Designing a minibinder for the molybdopterin synthase sulfur carrier subunit

The binder covers a patch of beta strands and loops on the molybdopterin synthase sulfur carrier subunit. This surface mixes hydrophobic and polar side chains and extends into a C-terminal tail ending in two glycines.

Target sequence: MTSEIGITVRYFAAARAAVGSDSEQLTMRSGATVDDLVTGLGDRDGDLARVLSQCSFLLDGIAVLDRGQSLTAGDTVDVLPPFAGG

Starting binder, 65 residues: DDREKIREIIETVKELVRMSDARNFGDASRSLAIEIIASLAKRKGLKLSEEEKKRLARRILAEVA

Predicted complex (target, then binder):
Amino acid sequence: MTSEIGITVRYFAAARAAVGSDSEQLTMRSGATVDDLVTGLGDRDGDLARVLSQCSFLLDGIAVLDRGQSLTAGDTVDVLPPFAGG
Amino acid sequence: DDREKIREIIETVKELVRMSDARNFGDASRSLAIEIIASLAKRKGLKLSEEEKKRLARRILAEVA
């Protein structure tokens, strides 16, 4: 039995521009957290890491307040840049 | 029901906006809020018109500002 899970990551606005895609399907280890996902994405590219450092996240449509929250197979993570004034 | 789903969307988006610490919102923030509302509505099986999404976005940002 695999100890890996598949998740979908969706990117909005500046995060979409930094990644170059609307979404990705990723494989993560069982027990991986939102923090693990953010770290893994940031390791790809310094510009992406910078953008992600200012982002908020939804997990299945629920705001993530604690990034230690675990991911589950089939989860969708939305990556949202901050709401900023003009 | 639809009212409960709308309430959940509003609360989620308000929480996201509060996490940003911004107090003044321009067109980019309104567009992002509309995108998020659309995504959440789709996830909940809720059909919202473009005008309803725009109205919700404006209200949410105004209430948090």

The binder meets the target with its first two helices and the loop between them. All structures and binding effects described here are computed, and none has been checked by experiment. Each design is built on and compared with the parent sequence, meaning the best one so far. Residues belong to the binder unless marked as the target's.

What happens with L16F in helix 1 and L40F in helix 2?

Prediction: The calculation strongly disfavors the pair. In the parent sequence, L16 rests against target L58 and L80, and L40 against target G61. With both rings present, no reliable complex emerges. Crowding is plausible, but neither substitution can be singled out.

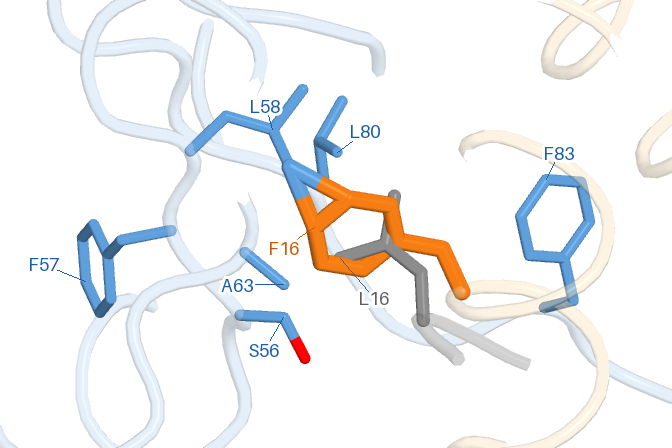
L16F near target S56, L58, L80 and F83, with the old side chain gray, the new one orange and target residues blue. Each close-up shows one of several predicted models, with close polar atoms joined by dashes; the text counts only contacts that most of the models share.

How does S29M in helix 2 fare?

Prediction: It is expected to diminish binding greatly. Serine hydrogen-bonds to the backbone of target A84, whereas the methionine design cannot be placed with confidence. A long, nonpolar side chain probably suits this backbone site poorly.

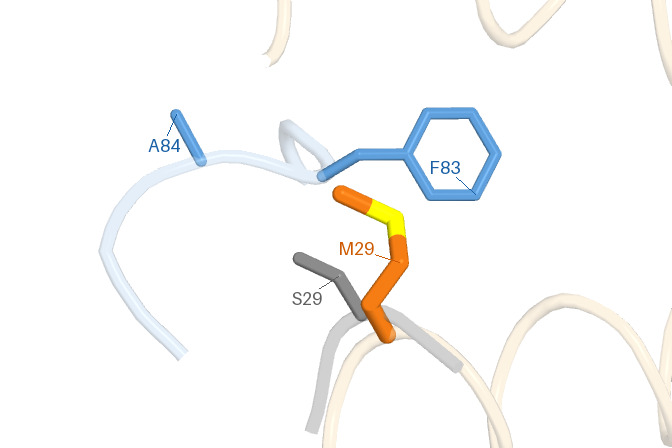
S29M beside target F83 and A84.

What about S29D at the same position?

Prediction: Aspartate is predicted to boost binding and enters the parent sequence. It keeps the bond to target A84, adds one to the backbone of target G85 and lies against target F83. A carboxylate can accept hydrogen bonds from successive backbone amides, which may steady the tail. Nearby, the backbones of R23 and N24 pair with target G86, replacing N24's bond to target G85.

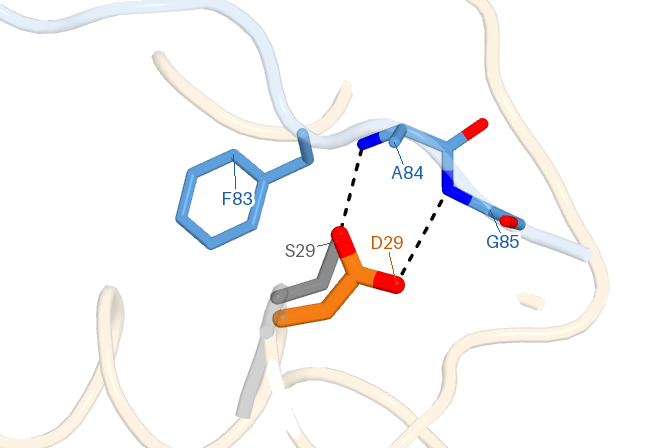
S29D beside target F83, A84 and G85.

What does A22V do in the loop?

Prediction: Modeled binding is essentially unchanged, so alanine stays. Either residue contacts target A84. S20 gains a hydrogen bond to the backbone of target F83, perhaps offset as R23 releases target G86 and A33 leaves target F83.

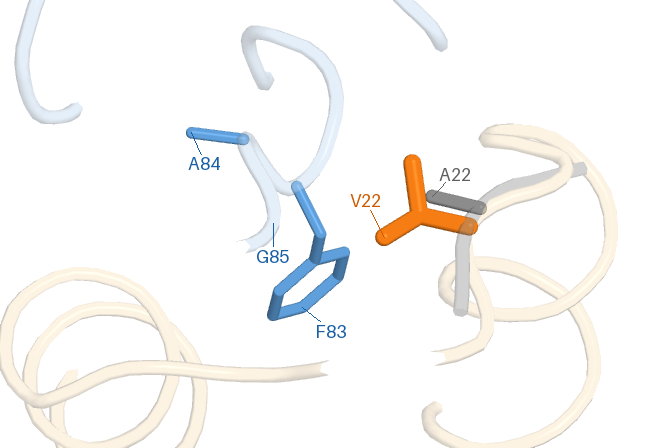
A22V near target F83, A84 and G85.

How does R7Q in helix 1 compare?

Prediction: The calculation has no preference, and R7 remains. Neither side chain steadily contacts the target, and the loss of R43's hydrogen bond to target T76 carries no evident cost.

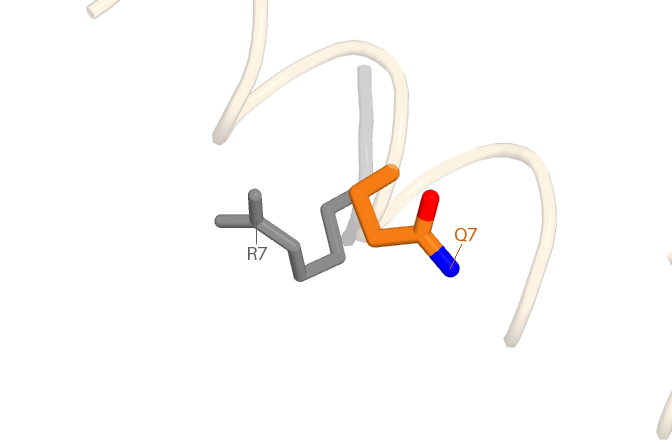
R7Q, with no target residue close enough to show.

What follows from M19H in helix 1?

Prediction: Histidine is disfavored by the calculation. Methionine lies against target L65, while the less flexible ring only grazes target S56. The loop also loses contacts with target A84 and G86, which may add to the cost.

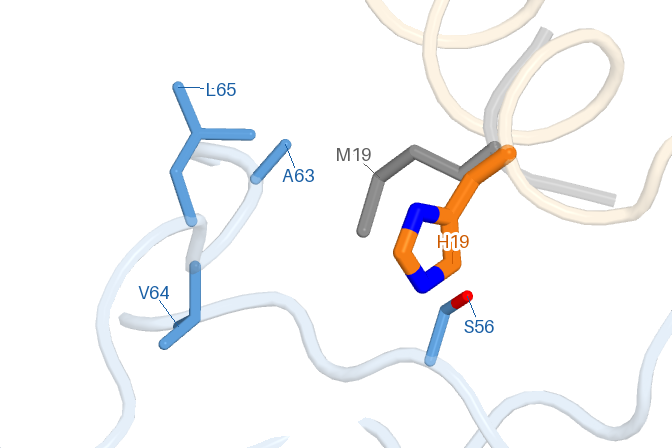
M19H near target S56, A63, V64 and L65.

What does L16F do alone?

Prediction: It is predicted to diminish binding sharply. The ring keeps target L80 and reaches target S56 and F83, but gives up target L58. L32 and L40 also lose their respective contacts with target P81 and G61, suggesting that the extra bulk unseats helix 2.

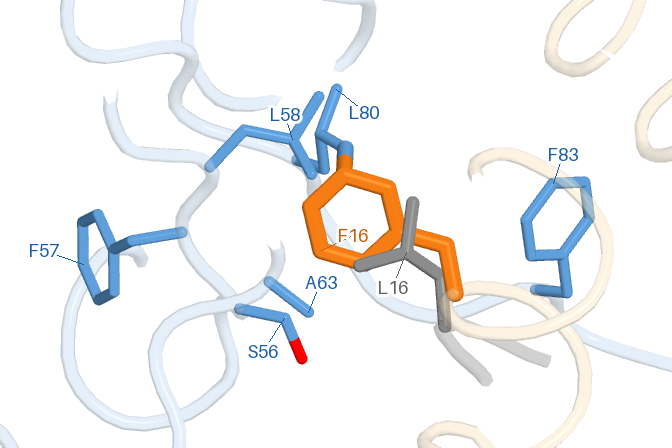
L16F among target S56, L58, L80 and F83.

What happens when A22V is combined with N24T in the loop?

Prediction: The calculation favors the pair, and both are carried forward. Position 22 shifts from target A84 to target F83 and G85. T24 retains the backbone pairing with target G86 and adds a side-chain hydrogen bond to that residue's backbone. S20 gains its bond to target F83, although R23, L32 and A33 lose tail contacts. Since A22V alone is neutral, the gain probably comes from threonine or from the combination.

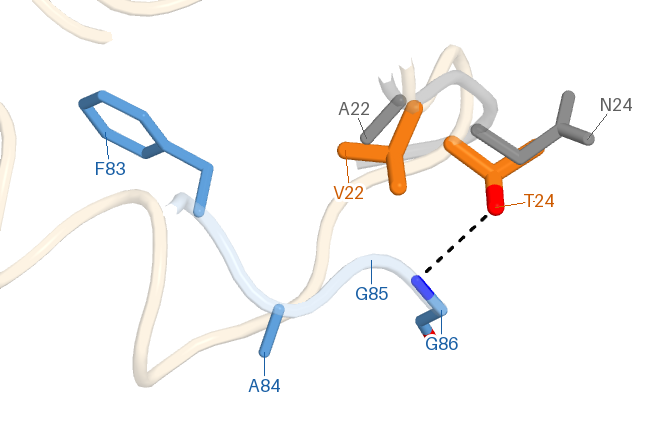
A22V and N24T along target F83 through G86.

How does the loop respond to R23H?

Prediction: Computed binding holds level, and R23 stays. Neither residue makes a lasting target contact in this version of the loop.

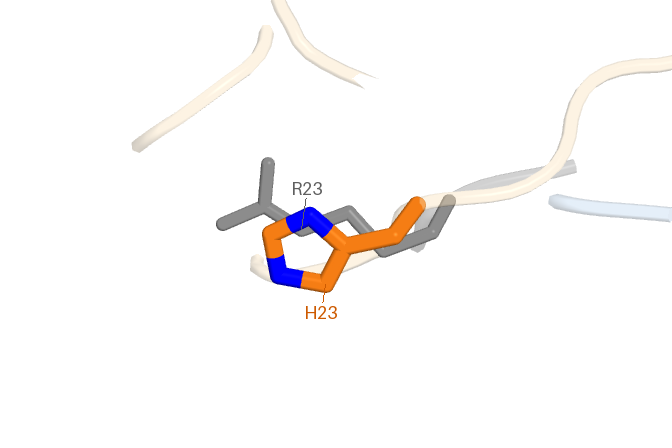
R23H, with no target residue close enough to show.

What comes of L16V with L32A in helix 2?

Prediction: This design is heavily disfavored by the calculation. Valine reaches target L80 but not target L58, while A32 keeps leucine's contact with target F83. The S20 and T24 side chains lose their hydrogen bonds to the tail. The smaller residues may underfill the interface, though their effects cannot be separated.

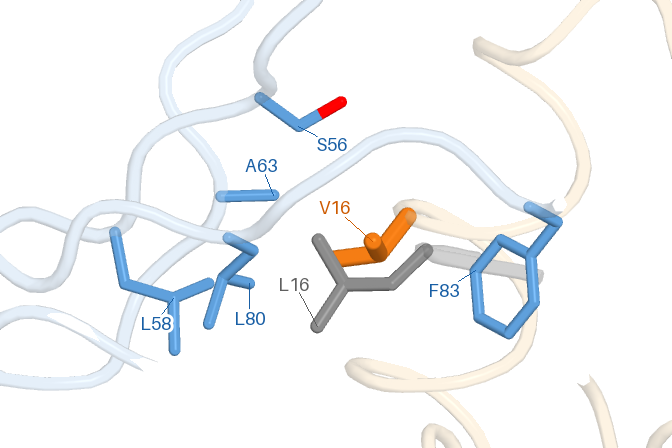
L16V near target L58, L80 and F83.

How do S39A in helix 2 and A62S in helix 3 fare?

Prediction: Little change is expected, and neither is kept. Alanine sits against target F12 as serine does, and position 62 makes no steady target contact in either form.

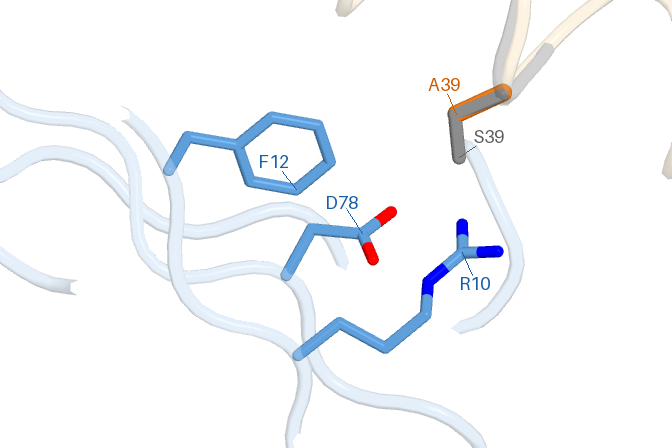
S39A near target R10, F12 and D78.

What about L16F with the loop substitution F25D?

Prediction: Together they are predicted to diminish binding greatly. F16 again trades target L58 for target S56 and F83. F25 brushes the tail, whereas D25 has no steady contact, and S20 loses its hold on target F83. L16F is costly alone, so the share due to F25D is unclear.

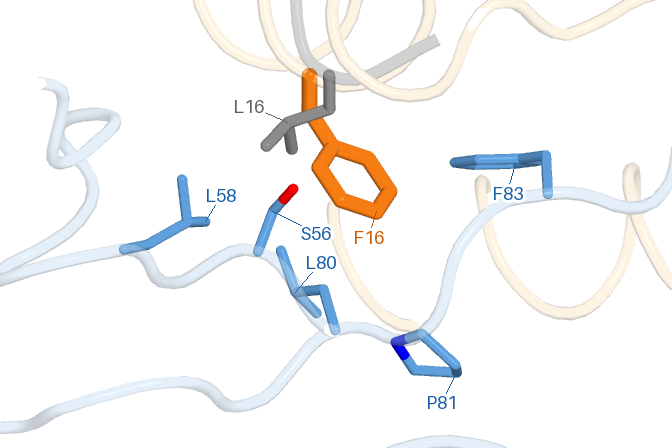
L16F near target S56, L58, L80 and F83.

What does M19Q do?

Prediction: Glutamine is favored by the calculation and joins the parent sequence. By now methionine only skims target S56 and V64, whereas glutamine hydrogen-bonds to target S56. Its flexible amide seems to meet that hydroxyl in a way the earlier histidine does not. E15 also gains contact with target L65, and L32 with target P81.

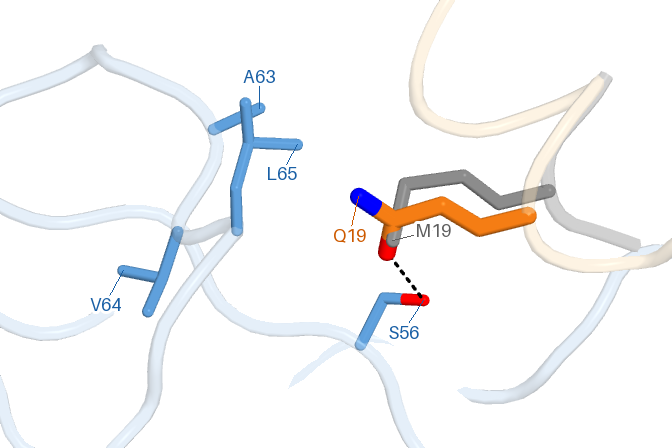
M19Q near target S56, V64 and L65.

How does T12K in helix 1 compare?

Prediction: Lysine is expected to diminish binding severely. Threonine lightly touches target L58, G61 and A63, and lysine keeps only the last two. Despite new contacts at V22 and S39, Q19 loses target S56 and E15 loses target A63 and L65. The long, charged side chain may displace helix 1.

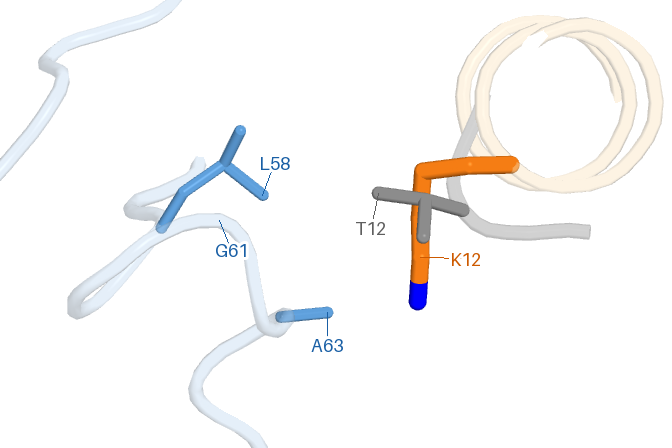
T12K near target L58, G61 and A63.

What follows from E15L in helix 1?

Prediction: Modeled binding stays about the same, and E15 remains. Glutamate lies against target A63 and L65, while leucine contacts only the former, so added hydrophobicity appears to offer nothing.

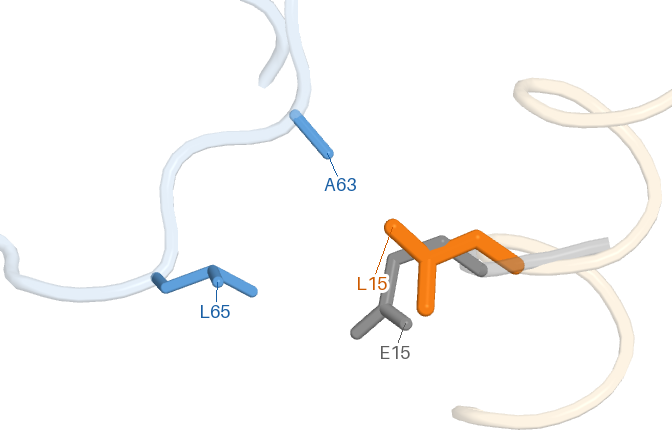
E15L beside target A63 and L65.

What happens with I37V in helix 2?

Prediction: Valine is predicted to boost binding and is carried forward. Neither residue steadily touches the target, so the contacts do not explain the gain.

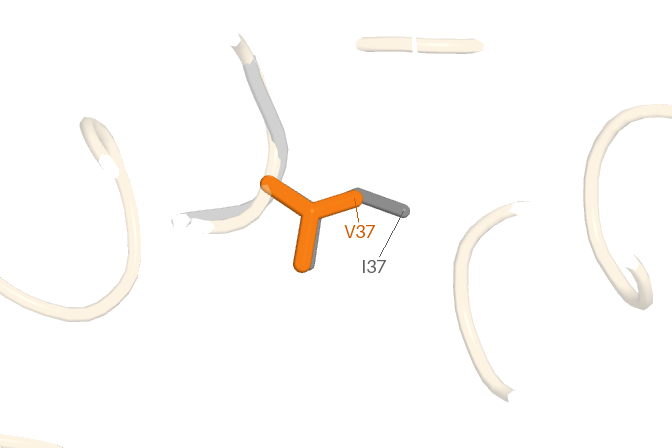
I37V, with no target residue close enough to show.

How does E15L fare with R59Q in helix 3?

Prediction: The calculation disfavors this pair. L15 loses glutamate's contact with target L65 and only grazes target A63, while position 59 has no steady target contact either way. E15L alone is neutral in the previous parent sequence, so the cause is uncertain.

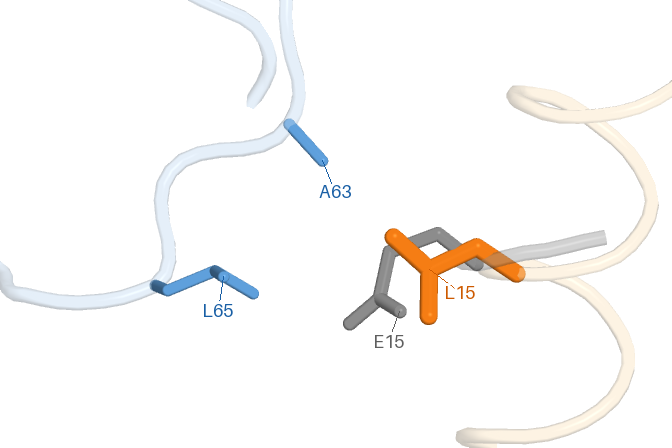
E15L near target A63 and L65.

What does the reversal Q19M do?

Prediction: Restoring methionine is predicted to diminish binding, so Q19 stays. The hydrogen bond to target S56 gives way to a glancing contact, and E15 loses target L65, supporting the earlier reading of glutamine's role.

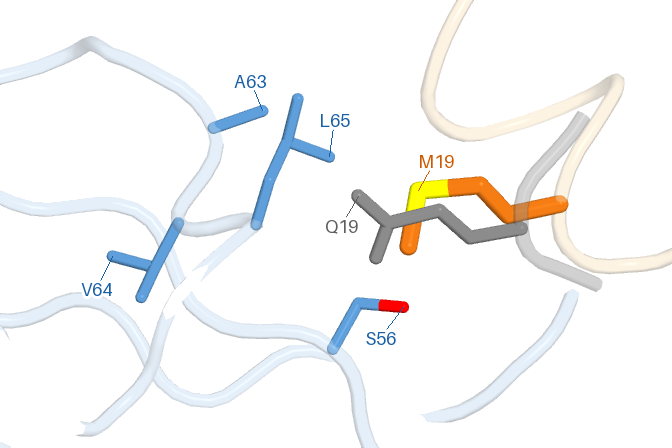
Q19M near target S56, V64 and L65.

The best design overall carries M19Q, A22V, N24T, S29D and I37V, and the calculation strongly favors it over the start.

Final sequence: DDREKIREIIETVKELVRQSDVRTFGDADRSLAIEIVASLAKRKGLKLSEEEKKRLARRILAEVA

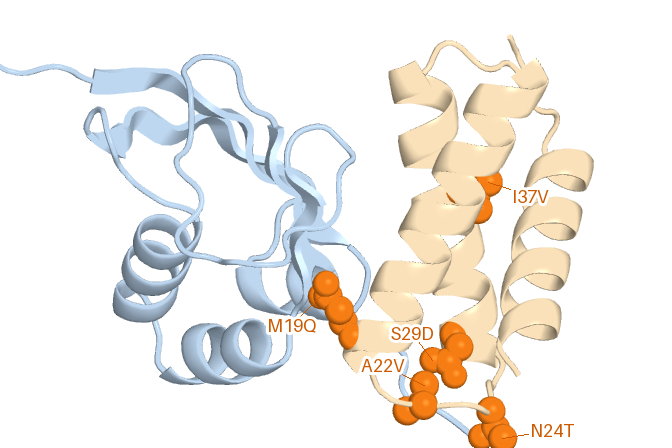
The final complex, with the target pale blue, the binder pale orange and the substituted side chains as orange spheres.

Against this target, the predictions favor a closely fitted hydrophobic center: leucine at 16 against target L58 and L80, with V17, V22, F25, L32 and I36 gathered around target F83. They also favor short polar side chains that bond to the tail's backbone, namely aspartate at 29, serine at 20 and threonine at 24, the last tried only alongside V22. At 19 they prefer glutamine, which reaches target S56. E35 and R43 form salt bridges with target R16 and D60, respectively, although no design tests their value.

The predictions argue against phenylalanine at 16, shrinking 16 and 32 together, lysine at 12, methionine at 29, and histidine or methionine at 19. Hydrophobic side chains appear to do best when sized to fit, and polar ones when they can reach a hydrogen-bond partner.